# Tuning a minibinder against Dps, side chain by side chain

A lone tryptophan stands out in this binding site, on a helical surface shared with hydrophobic residues, acidic side chains and a long loop. It belongs to the target, Dps, a ferritin-like iron-binding protein from Lactobacillaceae.

Target sequence: MSITPGMHTIAEETVKARQAAAAKQADHDHHVPTAGAMSGHVLANLAVLQRKLAQFSQTLSGPSSDGDRKLLTQLATQAQQHLTVLVADLAAQGEDFPTTTAEFSEYTMLQEDPAFRFWTNDMKLDAVVNDLDTCQLFVSRAIPLANKENKAVLAADMLQLQRWHEQSILHLQTRLGREVTAGRTLLEEDDD

Starting minibinder, 89 residues: SAAELRILMEVMKIVKDILQKNGVNLTDEVEAELRAEVDKKIAATDDPKEKKLYEKQFRKVLKAARAWYRGRQRGLREQAGGGRGRRRR

The two are predicted to dock like this:
């Protein structure tokens, strides 16, 4: 450990205690979802989505890829912008949230596979539609939780993400030549 | 409800982890593994309403996973057939 004179430091035992308290809170939230806990999943999904958009945009094939690449590149940039806003707002509110690669992998509901780079352009666009639909499920559930807990900034962030997901899906479905609801089975209401 | 959301998230996590482990393939063997893991959750649950929620959420999530797998197969069939025309809803 390299300590420079004049550095502000914290005792290792205090760091460990703070991490243990955060882990205990995360375990509690597993049983009773809160706006903060849902935001952790939303953040992890967004981080993984941004990574997948970048991968997909750079692994397209064939001479007609320019439109697909332009859209996916734009979405990757926008995903990064949303991620930055969400992290800043969670930090400002004192919320605990995932910050490591392992936590993103643990909390995300999105699939990651290096083999996706070999999928056709249409399969990549369809996969992004499904990913956005999955992300939207968590965003949509975070909104009423944030409202119930009087977390107006977080609710606003989730509304912006909700809007962005719908607009992005519309653009992707337009490229695929499909109706906006095509292939989006998570939107369907199940009968009992 | 809080229970419905919690159970949905648990089921989604099970499906995500098992598919990722198996190269994102939804074979009969993978579906059997999914069923077995959900059955473990149901067996560990005392509340009959929650047992029913596990079944409901599993059916919903598996339906979405199957739809994705069929979309992937449709893409492969389009490539083999020259890529004309897309399925519309």
């Amino acid at each position: 450990m390299s300590i420079t004179p004049g550095m502000h430091t914290i005792a290792e035992e205090t760091v460990k205690a703070r991490q243990a308290a955060a882990a205990k809170q995360a375990d509690h939230d597993h049983h009773v979802p809160t706006a903060g806990a849902m935001s952790g999943h939303v953040l992890a999904n967004l981080a993984v989505l941004q990574r997948k958009l970048a991968q997909f945009s750079q692994t397209l094939s064939g001479p007609s890829s320019d439109g697909d690449r332009k859209l996916l590149t734009q979405l990757a940039t926008q995903a990064q912008q949303h991620l930055t806003v969400l992290v800043a707002d969670l930090a400002a509110q004192g919320e605990d949230f995932p910050t490591t690669t392992a936590e993103f992998s643990e909390y995300t509901m999105l699939q990651e596979d290096p083999a996706f780079r070999f999928w056709t352009n249409d399969m990549k666009l369809d996969a992004v539609v499904n990913d956005l639909d999955t992300c939207q499920l968590f965003v949509s559930r975070a909104i009423p939780l944030a409202n119930k807990e009087n977390k107006a900034v977080l609710a606003a962030d989730m509304l912006q993400l909700q809007r962005w997901h719908e607009q992005s899906i519309l653009h992707l479905q337009t490229r695929l030549g499909r109706e906006v609801t095509a292939g989006r089975t998570l939107l369907e209401e199940d009968d009992d | 409800s809080a229970a419905e959301l919690r159970i949905l998230m648990e089921v989604m996590k099970i499906v995500k982890d098992i598919l990722q482990k198996n190269g994102v393939n939804l074979t009969d063997e993978v579906e059997a593994e999914l069923r077995a893991e959900v059955d473990k959750k149901i067996a560990a649950t005392d509340d009959p309403k929650e047992k029913k929620l596990y079944e409901k959420q599993f059916r919903k999530v598996l339906k979405a996973a199957r739809a994705w797998y069929r979309g992937r197969q449709r893409g492969l069939r389009e490539q083999a057939g020259g890529g004309r025309g897309r399925r519309r809803r």

Every structure and binding outcome here was predicted by computer, and none was measured in an experiment.

In the starting model, the binder's first helix lay across target Met38, Leu137 and Phe138 and continued along the loop around Met109. Its third helix met the tryptophan, target Trp119, along with Met123 and Leu186. Each variant was made from the best design so far, the incumbent, and compared with it.

## 1. R86F

Binder Arg86, in the C-terminal tail, had no lasting contact with the target. With phenylalanine there, predicted binding was essentially unchanged, and the starting design stayed. The ring only grazed target Leu176, probably too lightly to matter.

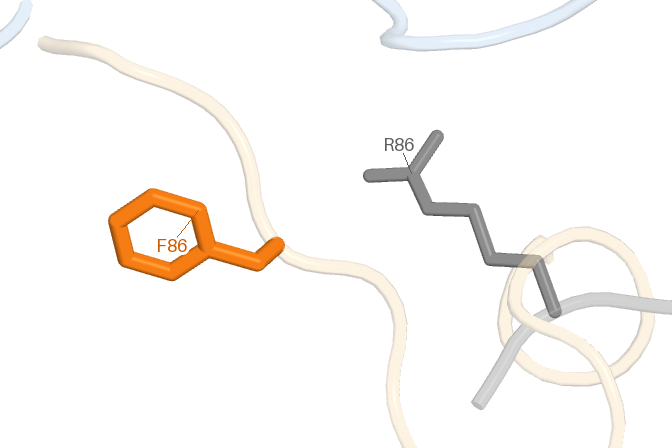
R86F, with the old binder laid onto the new pose, the old side chain gray and the new one orange; target residues, blue in close-ups, are too distant to appear. Only one of the repeated predictions is pictured each time, with dashes for its possible hydrogen bonds; the text counts only contacts that most of the models share.

## 2. L19Y

Leu19, on the binder's first helix, brushed target Gln111. The tyrosine variant underperformed in silico. Tyr19 still hardly touched Gln111, but the pose shifted. The backbones of binder Lys16 and Gln20 lost their hydrogen bonds to Gln111, and binder Val24 left target Phe116. The larger ring may have been hard to accommodate beside the target loop.

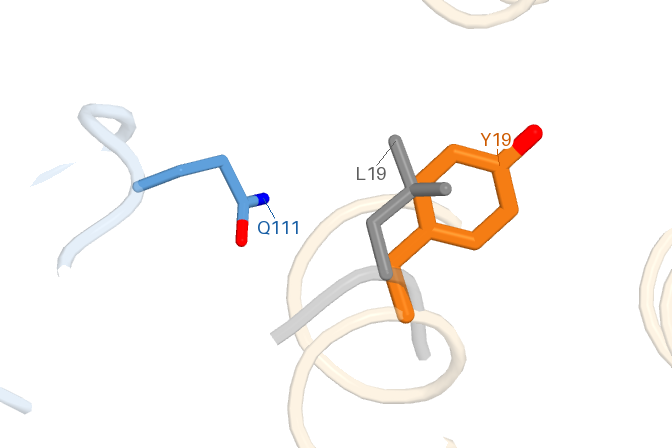
L19Y beside target Gln111.

## 3. A64P

Binder Ala64 rested against target Leu186 from the third helix. Proline reduced predicted binding. It touched target Thr185 and Leu186 in a shifted pose, where binder Arg59 paired with target Asp192 and binder Trp68 met target Phe116. Proline lacks the backbone hydrogen that holds a helix together, so distortion plausibly outweighed the added contacts.

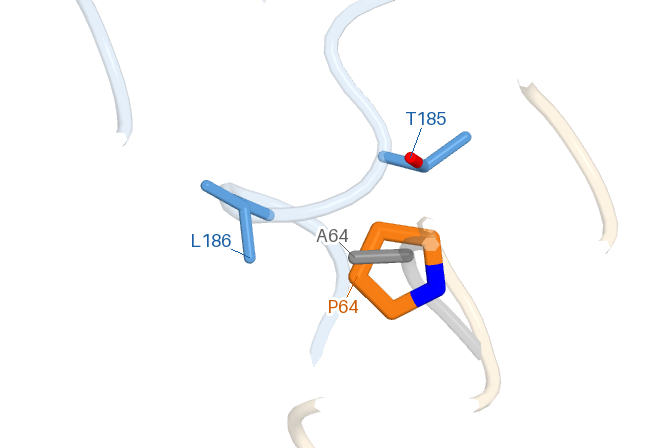
A64P with target Thr185 and Leu186.

## 4. R6W

Early in the first helix, binder Arg6 leaned on target His31. Tryptophan was predicted to be neutral and was not kept. It lay against target His30 and His31 and hydrogen-bonded to the side chain and backbone of His30. Meanwhile, binder Leu5 lost target Pro33, which may have offset the gain.

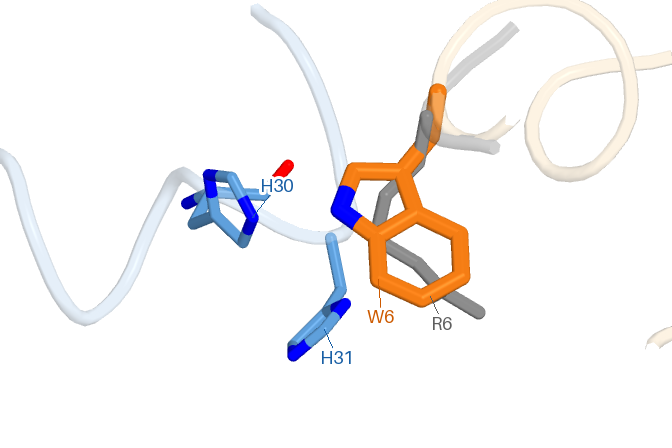
R6W near target His30 and His31.

## 5. K13E

Binder Lys13, midway along the first helix, formed a salt bridge with target Glu106, hydrogen-bonded to its backbone and lay against Met109. Reversing the charge was predicted to be strongly deleterious.

Glu13 merely skimmed target His30 and Met109. The binder shifted, gaining some contacts elsewhere but losing its packing against target His31 and its backbone hydrogen bonds to target Gln111. Glutamate cannot donate lysine's hydrogen bond and was probably repelled by Glu106.

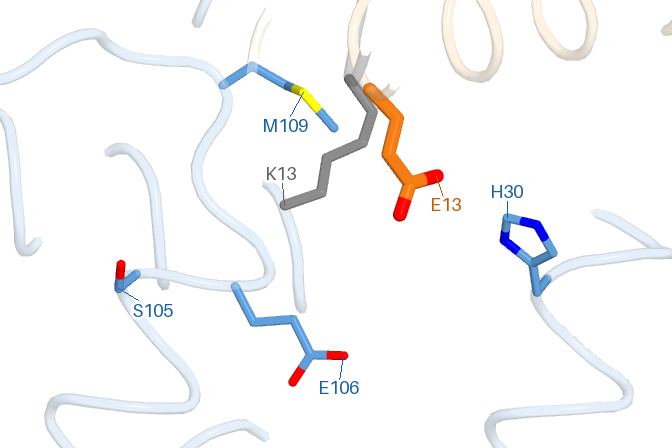
K13E among target His30, Ser105, Glu106 and Met109.

## 6. K16I

A turn further on, binder Lys16 hydrogen-bonded to the backbone of target Ser105 and touched Thr108 and Met109, while its own backbone bonded to target Gln111. Isoleucine sharply reduced predicted binding. The complex could not be modelled reliably, leaving the new contacts unknown. A short, nonpolar branch presumably could not replace lysine's reach and its hydrogen-bonding tip.

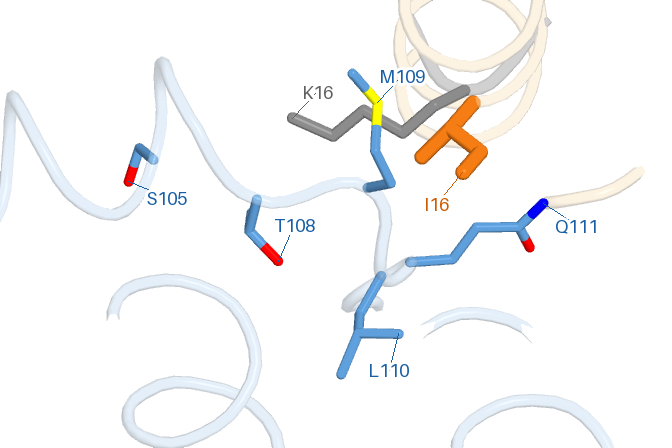
K16I with target Ser105, Thr108, Met109, Leu110 and Gln111.

## 7. M12Q

Met12, also on the binder's first helix, nestled among target Met109, Leu137 and Phe138. The glutamine variant underperformed by a wide margin in silico, and its placement on the target was too uncertain to interpret. Glutamine is close to methionine in size, so the likely problem was a polar amide facing a hydrophobic patch.

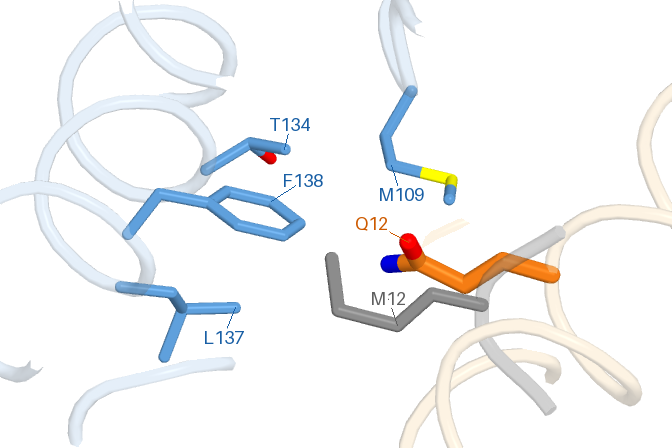
M12Q with target Met109, Thr134, Leu137 and Phe138.

## 8. R88K

Arg88, near the tip of the binder's tail, had no regular partner on the target. Lysine left predicted binding about where it was. It found no partner either, as might be expected of a conservative change away from the interface, although binder Arg6 picked up target Pro33.

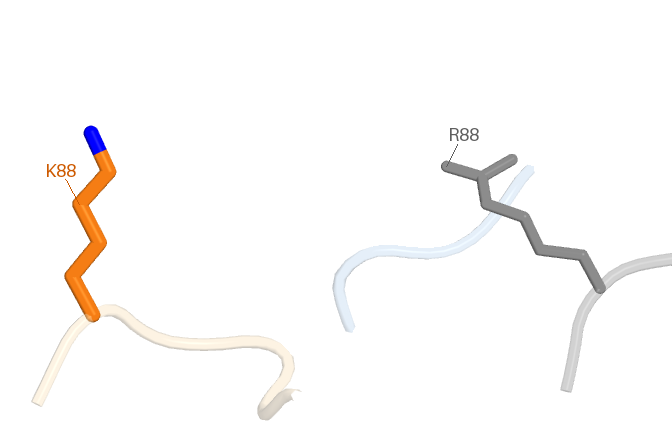
R88K, with the old binder overlaid on the new pose and no target residue near enough to draw.

## 9. Q20K

Binder Gln20, late in the first helix, lay against target Glu112 and hydrogen-bonded to its backbone, while its own backbone bonded to target Gln111. Lysine was predicted to be deleterious. It traded those contacts for a hydrogen bond to target Ser105, and binder Arg6 lost target His31. The neutral amide seemed the better match for this stretch of loop.

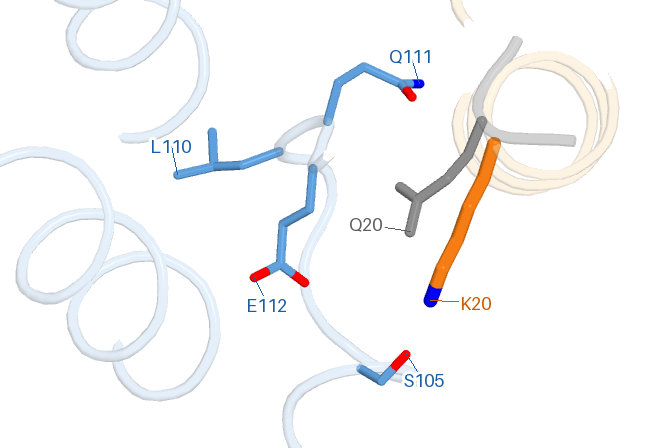
Q20K alongside target Ser105, Leu110, Gln111 and Glu112.

## 10. M9I

From the first helix, binder Met9 contacted target Met38, His41 and Phe138. Isoleucine improved predicted binding, and this variant replaced the starting design as the incumbent.

Ile9 sat against Met38 and Phe138 with no new partner, so the contacts alone did not explain the gain. A compact, less flexible hydrophobic side chain may fit this patch while giving up less freedom of movement.

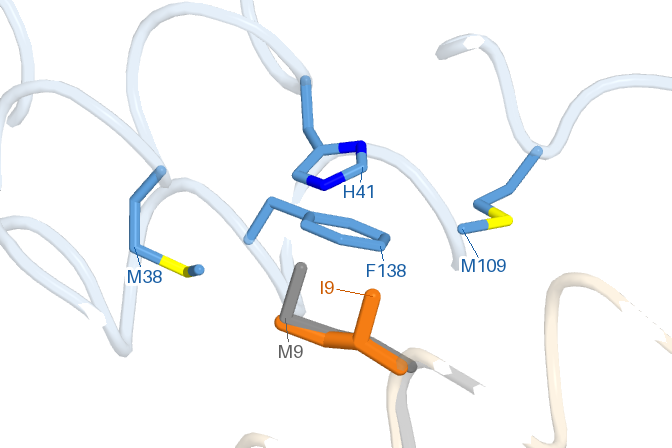
M9I amid target Met38, His41, Met109 and Phe138.

## 11. A64T

In the new incumbent, binder Ala64 still touched target Leu186. The threonine variant performed about equally in silico and was set aside. Thr64 kept that contact and added a hydrogen bond to target Thr185, while binder Val24 gained target Asp113. Threonine's weaker preference for helices may have cancelled any benefit.

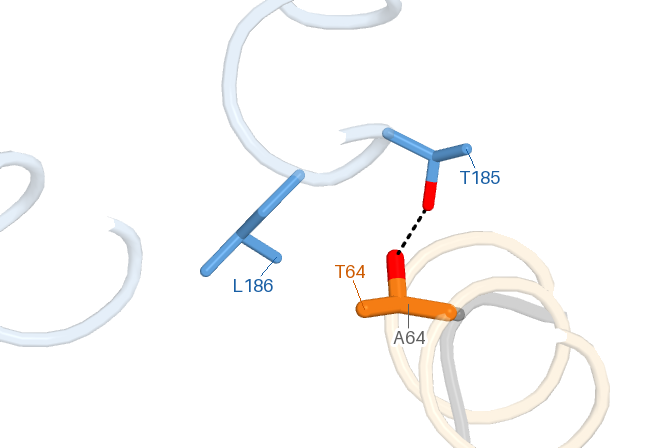
A64T next to target Thr185 and Leu186.

## 12. R72L

Binder Arg72 stretched from the third helix across target Trp119 and Met123. Leucine was predicted to be neutral, so arginine stayed. Leu72 retained only Trp119. Binder Gln79 gained a hydrogen bond to the backbone of target Phe118, while binder Trp68 lost the one it made to target Asp126 in the incumbent. These effects may have roughly balanced.

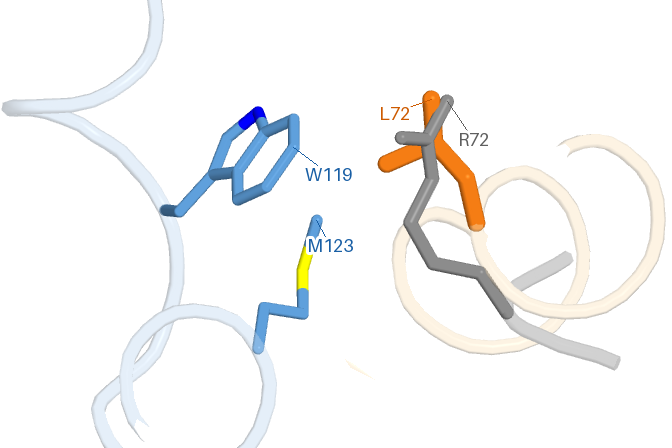
R72L with target Trp119 and Met123.

## 13. R87T

Arg87, in the binder's tail, made no persistent target contact. Predicted binding was much the same with threonine, which just brushed target Ser64. Binder Arg86 gained a salt bridge to target Asp122, and binder Trp68 lost its hydrogen bond to target Asp126, apparently an even exchange. The change was not carried forward.

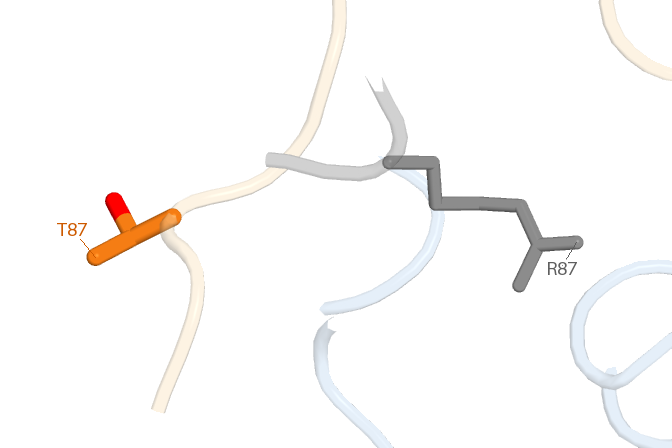
R87T, with the old binder superimposed on the new pose and no target residue within drawing range.

## 14. K13Y

Binder Lys13 still held target Glu106 by a salt bridge and a hydrogen bond to its backbone, and rested on Glu106 and Met109. Predicted binding was greatly reduced with tyrosine.

The ring found plenty to touch: target His30, His41, Tyr107 and Met109, with hydrogen bonds to His41 and the Tyr107 backbone. However, the pose moved, costing contacts with target Glu112, Met123 and Asp126. Like glutamate, tyrosine gave up the pairing with Glu106, suggesting that this link helped keep the binder in register.

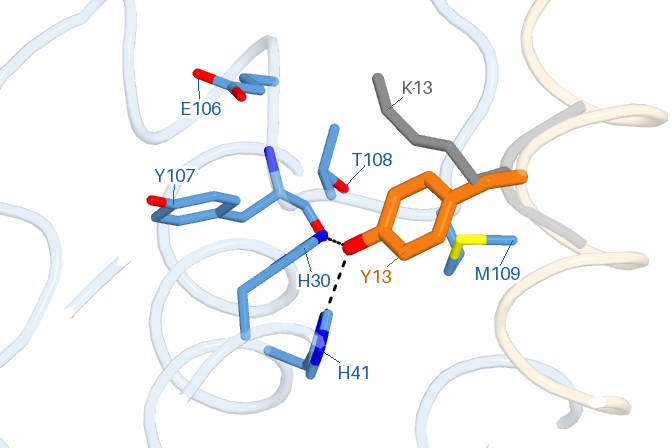
K13Y among target His30, His41, Glu106, Tyr107, Thr108 and Met109.

## 15. R87S

This change put serine in place of binder Arg87, which lacked a stable target partner. It was predicted to be neutral, and the incumbent stood. Serine also stayed free of the target, consistent with a tail position that contributed little.

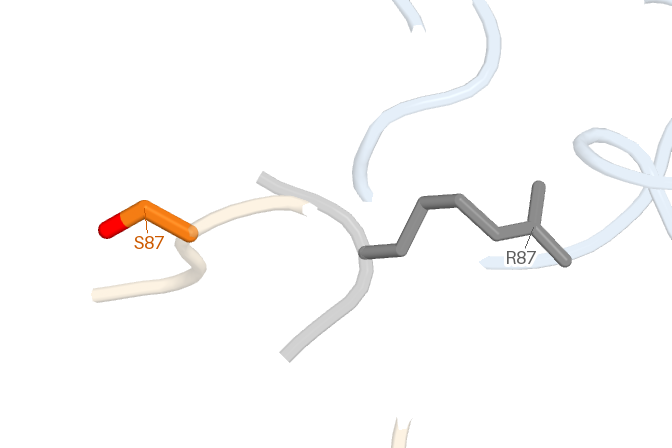
R87S, with the old binder laid over the new pose and the target too far away to show.

## 16. G71R

Gly71, in the binder's third helix, had no consistent contact with the target. The arginine variant outperformed the incumbent in silico and took its place, carrying M9I along.

Arg71 lay against target Asp126 and formed a salt bridge with it, while binder Trp68 gained contact with target Gln111. The new charge pair probably outweighed any repulsion from nearby target Arg178. Replacing flexible glycine may also have steadied the helix.

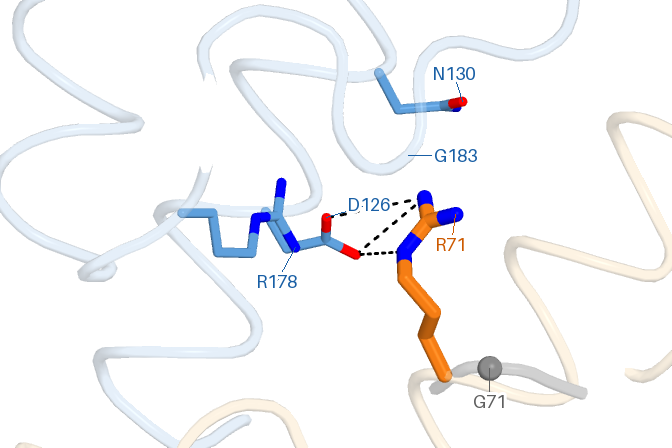
G71R with target Asp126, Asn130, Arg178 and Gly183.

## 17. A2L

At the start of the first helix, binder Ala2 only just reached target Pro33. Leucine left predicted binding effectively unchanged and was not adopted. It made glancing contact with target Pro33 and Leu145, probably burying too little surface to help.

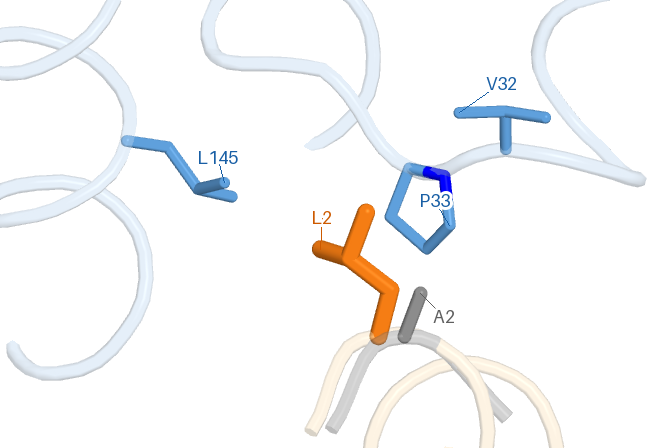
A2L near target Val32, Pro33 and Leu145.

## 18. R59E

Binder Arg59, on the third helix, had paired with target Asp190 in the starting model but had no dependable partner in the incumbent. The charge reversal was predicted to be neutral, and arginine remained. Glu59 made no lasting contact either, suggesting that charge mattered little here.

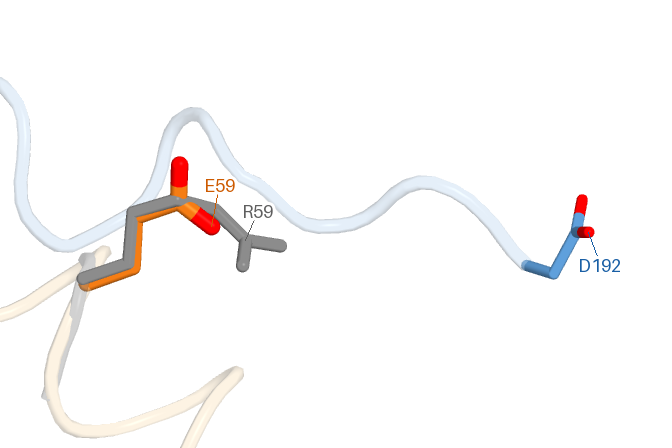
R59E with target Asp192.

## The best design

The best design overall was M9I/G71R, which far outperformed the starting design in silico and had a confidently modelled interface. In that model, binder Ile9 touched target His41 as well as Met38 and Phe138.

Final sequence: SAAELRILIEVMKIVKDILQKNGVNLTDEVEAELRAEVDKKIAATDDPKEKKLYEKQFRKVLKAARAWYRRRQRGLREQAGGGRGRRRR

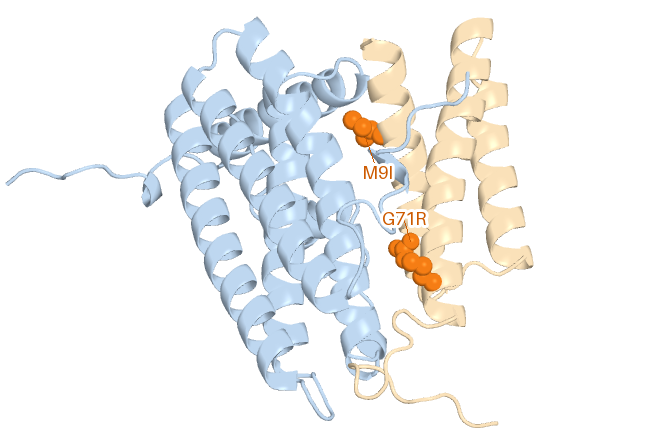
The whole final complex, with the target pale blue, the binder pale orange and the M9I/G71R side chains as orange spheres.

## What this target wants from a binder

The predictions favored a first helix with a hydrophobic face against target Met38, Met109, Leu137 and Phe138. Binder Leu5, Leu8, Ile9 and Met12 supplied it, with isoleucine preferred to methionine at position 9 and methionine strongly preferred to polar glutamine at position 12.

Further along that helix, they favored long side chains able to donate hydrogen bonds to the target's backbone: binder Lys13 to target Glu106, with a salt bridge too, Lys16 to target Ser105 and Thr108, and Gln20 to target Glu112. Every replacement tried at these positions reduced predicted binding.

On the third helix, the models favored arginine at position 71, opposite target Asp126. Binder Trp68 and Arg72 covered target Trp119, although Trp68 was never varied and leucine served about as well at position 72.

The predictions argued against losing either binder lysine at 13 or 16, making position 12 polar, or placing tyrosine at 19 or proline at 64. Changes in the tail and at positions 2, 6 and 59 offered no clear gain. Added contacts alone were a poor guide, and the favored changes left both the hydrophobic face and the hydrogen bonds along the target loop in place.